The target is the Putative auto-transporter adhesin head GIN domain-containing protein from Nonlabens, and the binder is a 66-residue minibinder.

Target sequence: MKKIILIACLAIAGTINAQVSKDLNRFNRIKIDSNAQIEVHLSQTSKIQFSGSEDQLDQYIISNEVGTLELRTSNDKDSRYRIYTNDLKALQIEGNAIVTFKGFDTLDRLSIKTSKDALVDLGSIVVTNLVVDKDKDSTVRVAAASGATYRIDGKDTESI

Starting binder sequence: QNFILSLLYKINPEDFKQNPDGIRFEAYDIFKKYYKKNGKSKDKFKKDFEQFQEKLEELEEELKKQ

Every structure and every binding outcome described here comes from a computer model; none has been measured.

The first design makes three changes to the starting binder, Y28P + K32Y + F45M. Y28 and K32 sit on the binder's third helix, F45 on its fourth. Y28 hydrogen-bonds to the target's S63 and E70 and also touches V66 and T68; K32 forms a salt bridge with E70; F45 lies against V66. Together the changes are predicted to impair binding severely, and the baseline stays as it was. The model no longer places the binder with confidence, so there are no new contacts to read. Proline tends to disrupt a helix, which may contribute, but nothing here separates the three changes.

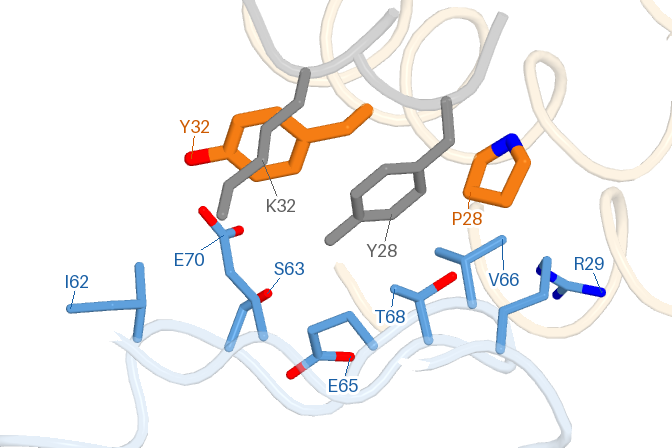
Close-up of Y28P and K32Y, with the old side chains in gray, the new ones in orange and target residues including S63, V66, T68 and E70 in blue. Throughout, dashed lines are the polar contacts of just the one model drawn; a bond that most other predictions lack is treated as absent in the text.

The next design carries one change, Q53E, on the fourth helix. Q53 makes only slight contact with the target's R29. The change is predicted to improve binding, and E53 becomes part of the baseline. The new side chain forms a salt bridge with R29. The likely reason is charge: a neutral residue gives way to a negative one beside a positive arginine.

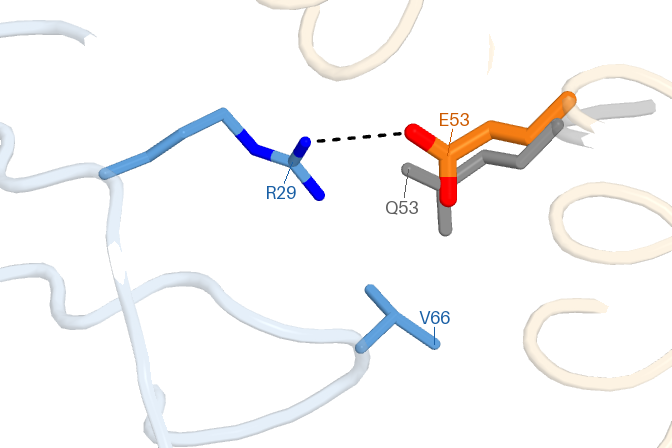
Close-up of Q53E, with the target's R29 and V66.

F45M now comes alone. In the baseline, F45 rests against the target's V66. The predicted effect is strongly negative, so F45 stays. M45 still touches V66, but elsewhere Y28 loses its hydrogen bond to S63 and its contact with E70. Methionine is hydrophobic too, so the missing aromatic ring may be what matters.

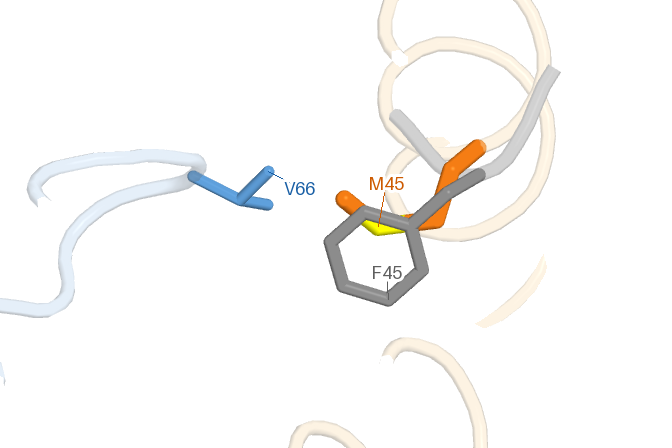
Close-up of F45M, with the target's V66.

The change in the following design is F25L, on the third helix. F25 covers a broad patch of the target: R29, I30, K31, T68, A90 and Q92. Predicted affinity is higher with leucine, and L25 is carried forward. It touches only R29, K31 and A90. Nearby, Y28 gains K31 and loses E70, while R24 comes close to R29, a pairing of like charges. Fewer contacts do not explain a gain; perhaps a smaller, non-aromatic side chain simply fits this patch better.

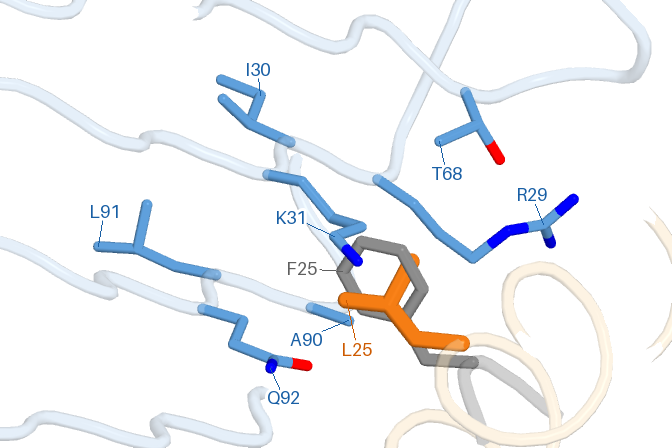
Close-up of F25L, with target residues including R29, K31, T68, A90 and Q92.

Three changes arrive together in Q1M + D15E + D21N. Q1, in a loop, and D15, on the second helix, have no steady contact with the target. D21, on the third helix, touches K89 and R109 and forms a salt bridge with R109. This design is predicted to weaken binding, and the baseline is kept. M1 still touches nothing steadily, and E15 only grazes R151 and T157. N21 keeps K89 and hydrogen-bonds to the backbone of R109, but the salt bridge is gone. That loss may matter, though this design cannot assign the blame.

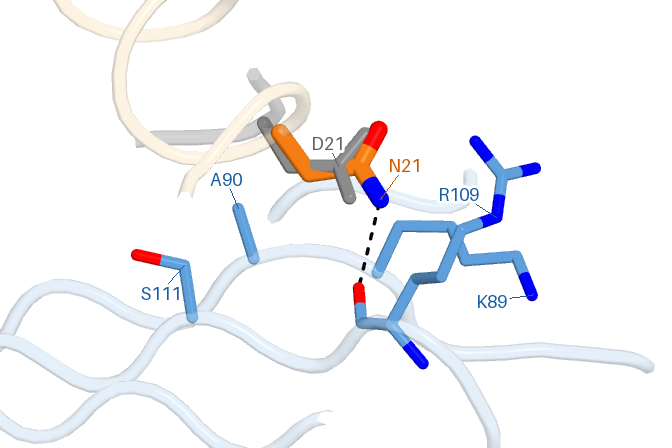
Close-up of D21N, with the target's K89, A90, R109 and S111.

L25M returns to the third helix, where L25 touches the target's R29, K31 and A90. The model sees practically no difference in binding, and L25 stays. M25 keeps R29 but trades K31 and A90 for T68 and Q92, while Y28 loses K31. The two side chains are similar in size and both hydrophobic, which may be why they are nearly interchangeable here.

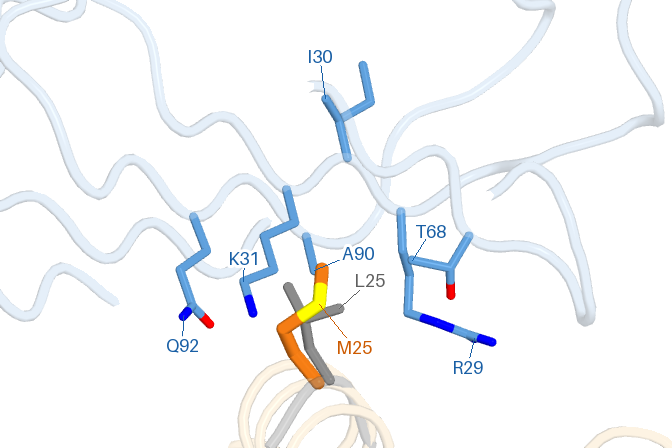
Close-up of L25M, with the target's R29, I30, K31, T68, A90 and Q92.

Next is D21R, a reversal of charge at the residue that touches K89 and pairs with R109. It is predicted to impair binding severely, and D21 is retained. The model finds no dependable placement for this binder. Like charges are the probable cause, since R21 would bring a positive side chain towards two positive target residues.

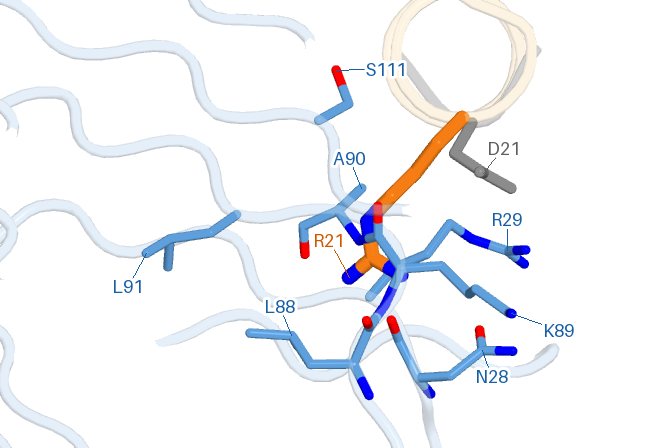
Close-up of D21R, laid onto the earlier design's pose, with target residues including R29, K89, A90 and S111.

D29L removes a charge from the third helix. D29 forms a salt bridge with the target's K31. Predicted binding is about level with the baseline, so the change is not adopted. L29 touches K31 and E70. Around it, L25 swaps K31 for Q92, E26 gains a salt bridge with K113, and Y28 loses K31 and V66. The new hydrophobic contact and the E26 pairing may roughly offset the lost salt bridge.

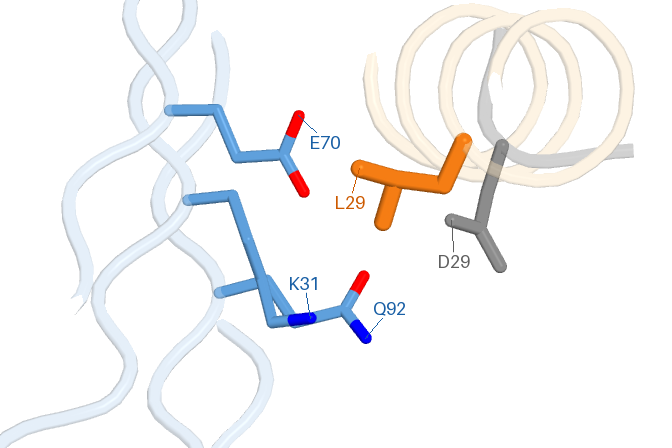
Close-up of D29L, with the target's K31, E70 and Q92.

D21N is now tried by itself, replacing the aspartate that touches K89 and holds a salt bridge with R109. It is predicted to weaken binding, and D21 remains. As before, N21 touches K89 and hydrogen-bonds to the backbone of R109. L25 and Y28 both lose K31, and Y28 also loses a hydrogen bond to E70. With the change isolated, the missing negative charge is a reasonable explanation: asparagine is close to aspartate in size but neutral.

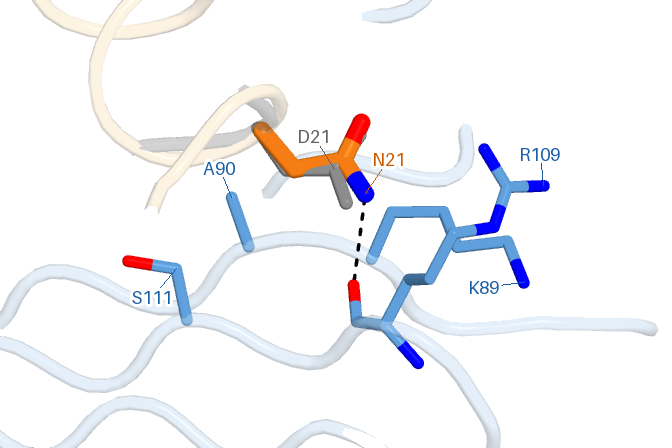
Close-up of D21N on its own, with the target's K89, A90, R109 and S111.

At position 29, the next change is D29Y, again replacing the residue that pairs with K31. The predicted effect is strongly negative, and D29 stays. Y29 still touches K31, and K32 gains a hydrogen bond to S63, but L25 and Y28 both lose K31, and R24 no longer sits close to R29. Leucine costs nothing clear here, so losing the charge is not a sufficient explanation; the bulk of tyrosine may be the problem.

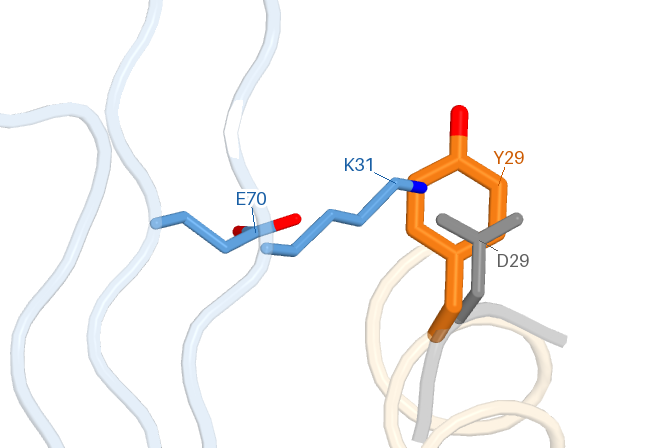
Close-up of D29Y, with the target's K31 and E70.

Q18K + D29L + K36E combines a change on the second helix with two on the third. Q18 only grazes the target's V131, D29 pairs with K31, and K36 has no steady contact. Together they are predicted to strengthen binding, and all three enter the baseline. K18 still only grazes V131, and E36 touches nothing steadily. L29 again meets K31 and E70, L25 swaps K31 for Q92, and E26 pairs with K113. Y28 gains E65 but loses K31, and R24 moves away from R29. D29L alone shows no clear gain, and the contacts do not reveal what the other two changes add.

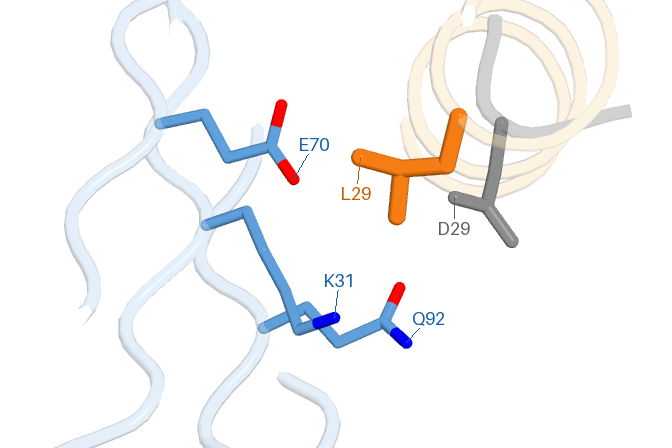
Close-up of D29L within the triple change, with the target's K31, E70 and Q92.

Another triple follows: L25A + K46Q + F49Q. L25 touches R29, A90 and Q92; K46, on the fourth helix, touches E65 and V66 and forms a salt bridge with E65; F49, also there, lies against V66. Predicted affinity is far lower, and the baseline does not move. A25 only grazes its three former partners, Q46 has no steady contact, and Q49 still reaches V66. Y28 gains a hydrogen bond to the backbone of E65 but loses its packing there, and L29 loses E70. Lost hydrophobic bulk and lost charge are both plausible causes, and they cannot be separated.

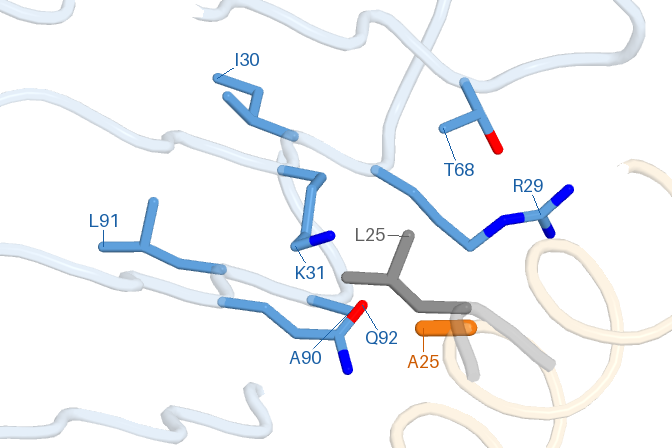
Close-up of L25A, with target residues including R29, T68, A90 and Q92.

The changes in this design are D21L + K32Q + F49L. D21 touches K89 and pairs with R109, K32 touches S63, and F49 lies against V66. The trio is predicted to impair binding severely and is dropped. No reliable pose emerges, so the individual contributions stay hidden. Losing the negative charge at 21 probably hurts, given D21N alone, but its share is unknown.

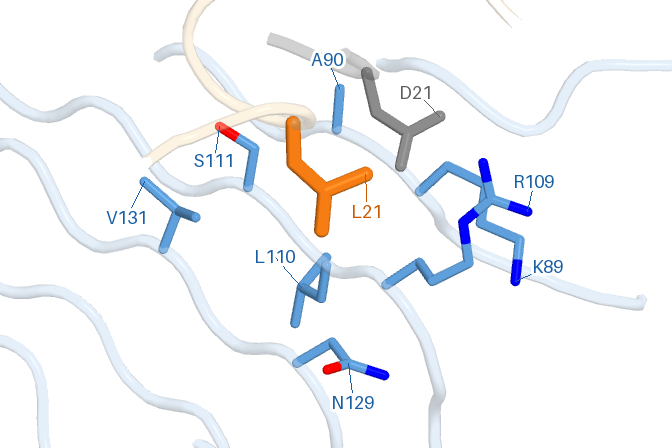
Close-up of D21L, with target residues including K89, R109, S111 and V131.

K32M takes position 32 alone, where K32 touches the target's S63. Predicted binding is essentially unchanged, and K32 stays. M32 keeps the contact with S63. Y28 gains a hydrogen bond to the backbone of E65, while K46 loses its salt bridge with E65. The lysine's charge seems to matter little here, as it has no charged partner in the baseline.

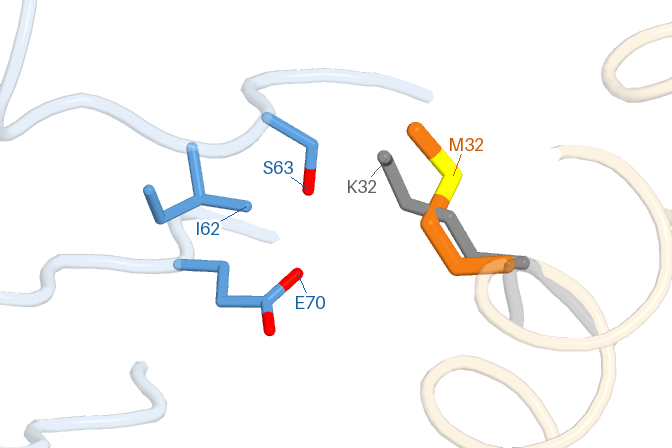
Close-up of K32M, with the target's I62, S63 and E70.

F45A cuts the fourth-helix phenylalanine down to a methyl group. In the current baseline, F45 makes only slight contact with E65. The change is predicted to weaken binding greatly, and F45 is kept. A45 has no steady contact; Y28 trades E65 for V66, L29 loses E70, and K32 loses S63. Such a slight direct contact cannot explain so large an effect, though the loss of a large aromatic side chain is the likely origin.

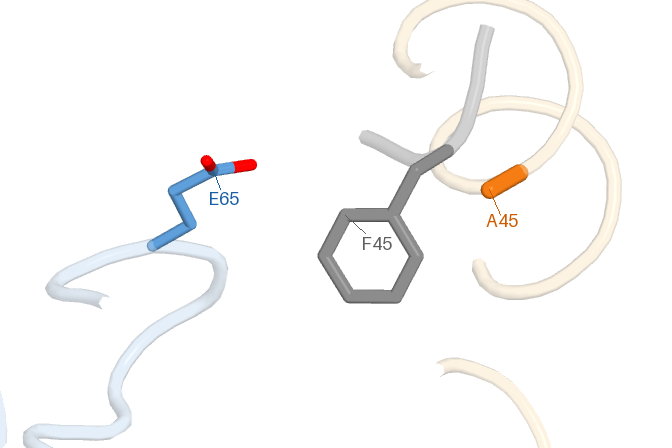
Close-up of F45A, with the target's E65.

L25F puts phenylalanine back at position 25, where L25 touches R29, A90 and Q92. Predicted affinity is lower, and L25 stays. F25 regains the broad patch of R29, I30, K31, T68, A90 and Q92, and E26 gains a hydrogen bond to Q92. Y28 gains V66 but loses E65 and its hydrogen bond to S63, and L29 loses E70. The larger ring may gain its own contacts at its neighbors' expense.

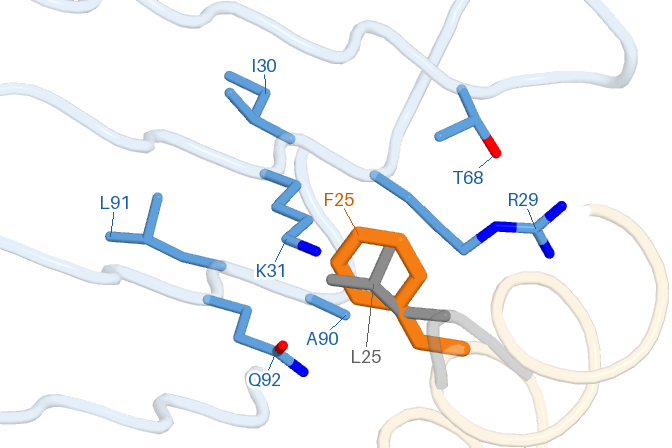
Close-up of L25F, with target residues including R29, K31, T68, A90 and Q92.

The best design overall is the baseline carrying Q18K, F25L, D29L, K36E and Q53E, with predicted affinity far higher than that of the starting binder.

Best binder sequence: QNFILSLLYKINPEDFKKNPDGIRLEAYLIFKKYYEKNGKSKDKFKKDFEQFEEKLEELEEELKKQ

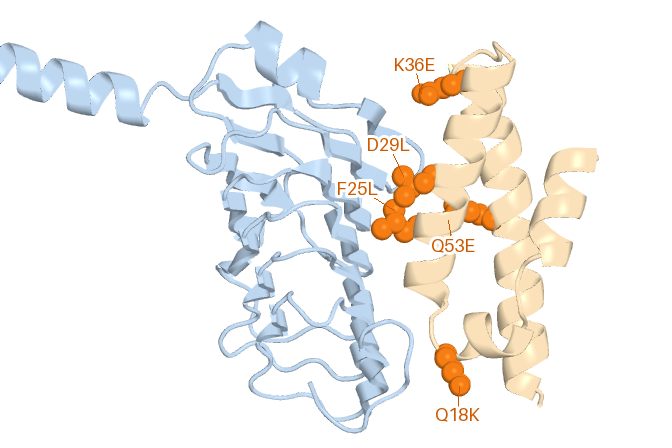
The whole complex, with the target in pale blue, the binder in pale orange and the side chains that differ from the start as orange spheres.

The predictions favor a binder that matches this target's charges and keeps its hydrophobic side chains to the right size. Position 21 needs a negative side chain for K89 and R109: asparagine is predicted to be worse and arginine far worse. Position 53 favors glutamate, facing R29. Position 25 suits leucine or methionine, with phenylalanine predicted to be worse; alanine appears only in a failed combination. Position 29 accepts aspartate or leucine about equally when changed alone, but not tyrosine. Position 45 needs phenylalanine, since both methionine and alanine are predicted to cost a great deal, even though its contact with the target is small. Position 32 tolerates lysine or methionine.

Other positions are less certain. Y28 hydrogen-bonds to S63, K42 and K46 pair with E65, E26 pairs with K113, and E60 pairs with R109; these contacts look worth keeping, but no single change tests them. What to avoid is clearest at two places: positive charge at position 21, and bulky aromatic side chains at 25 and 29.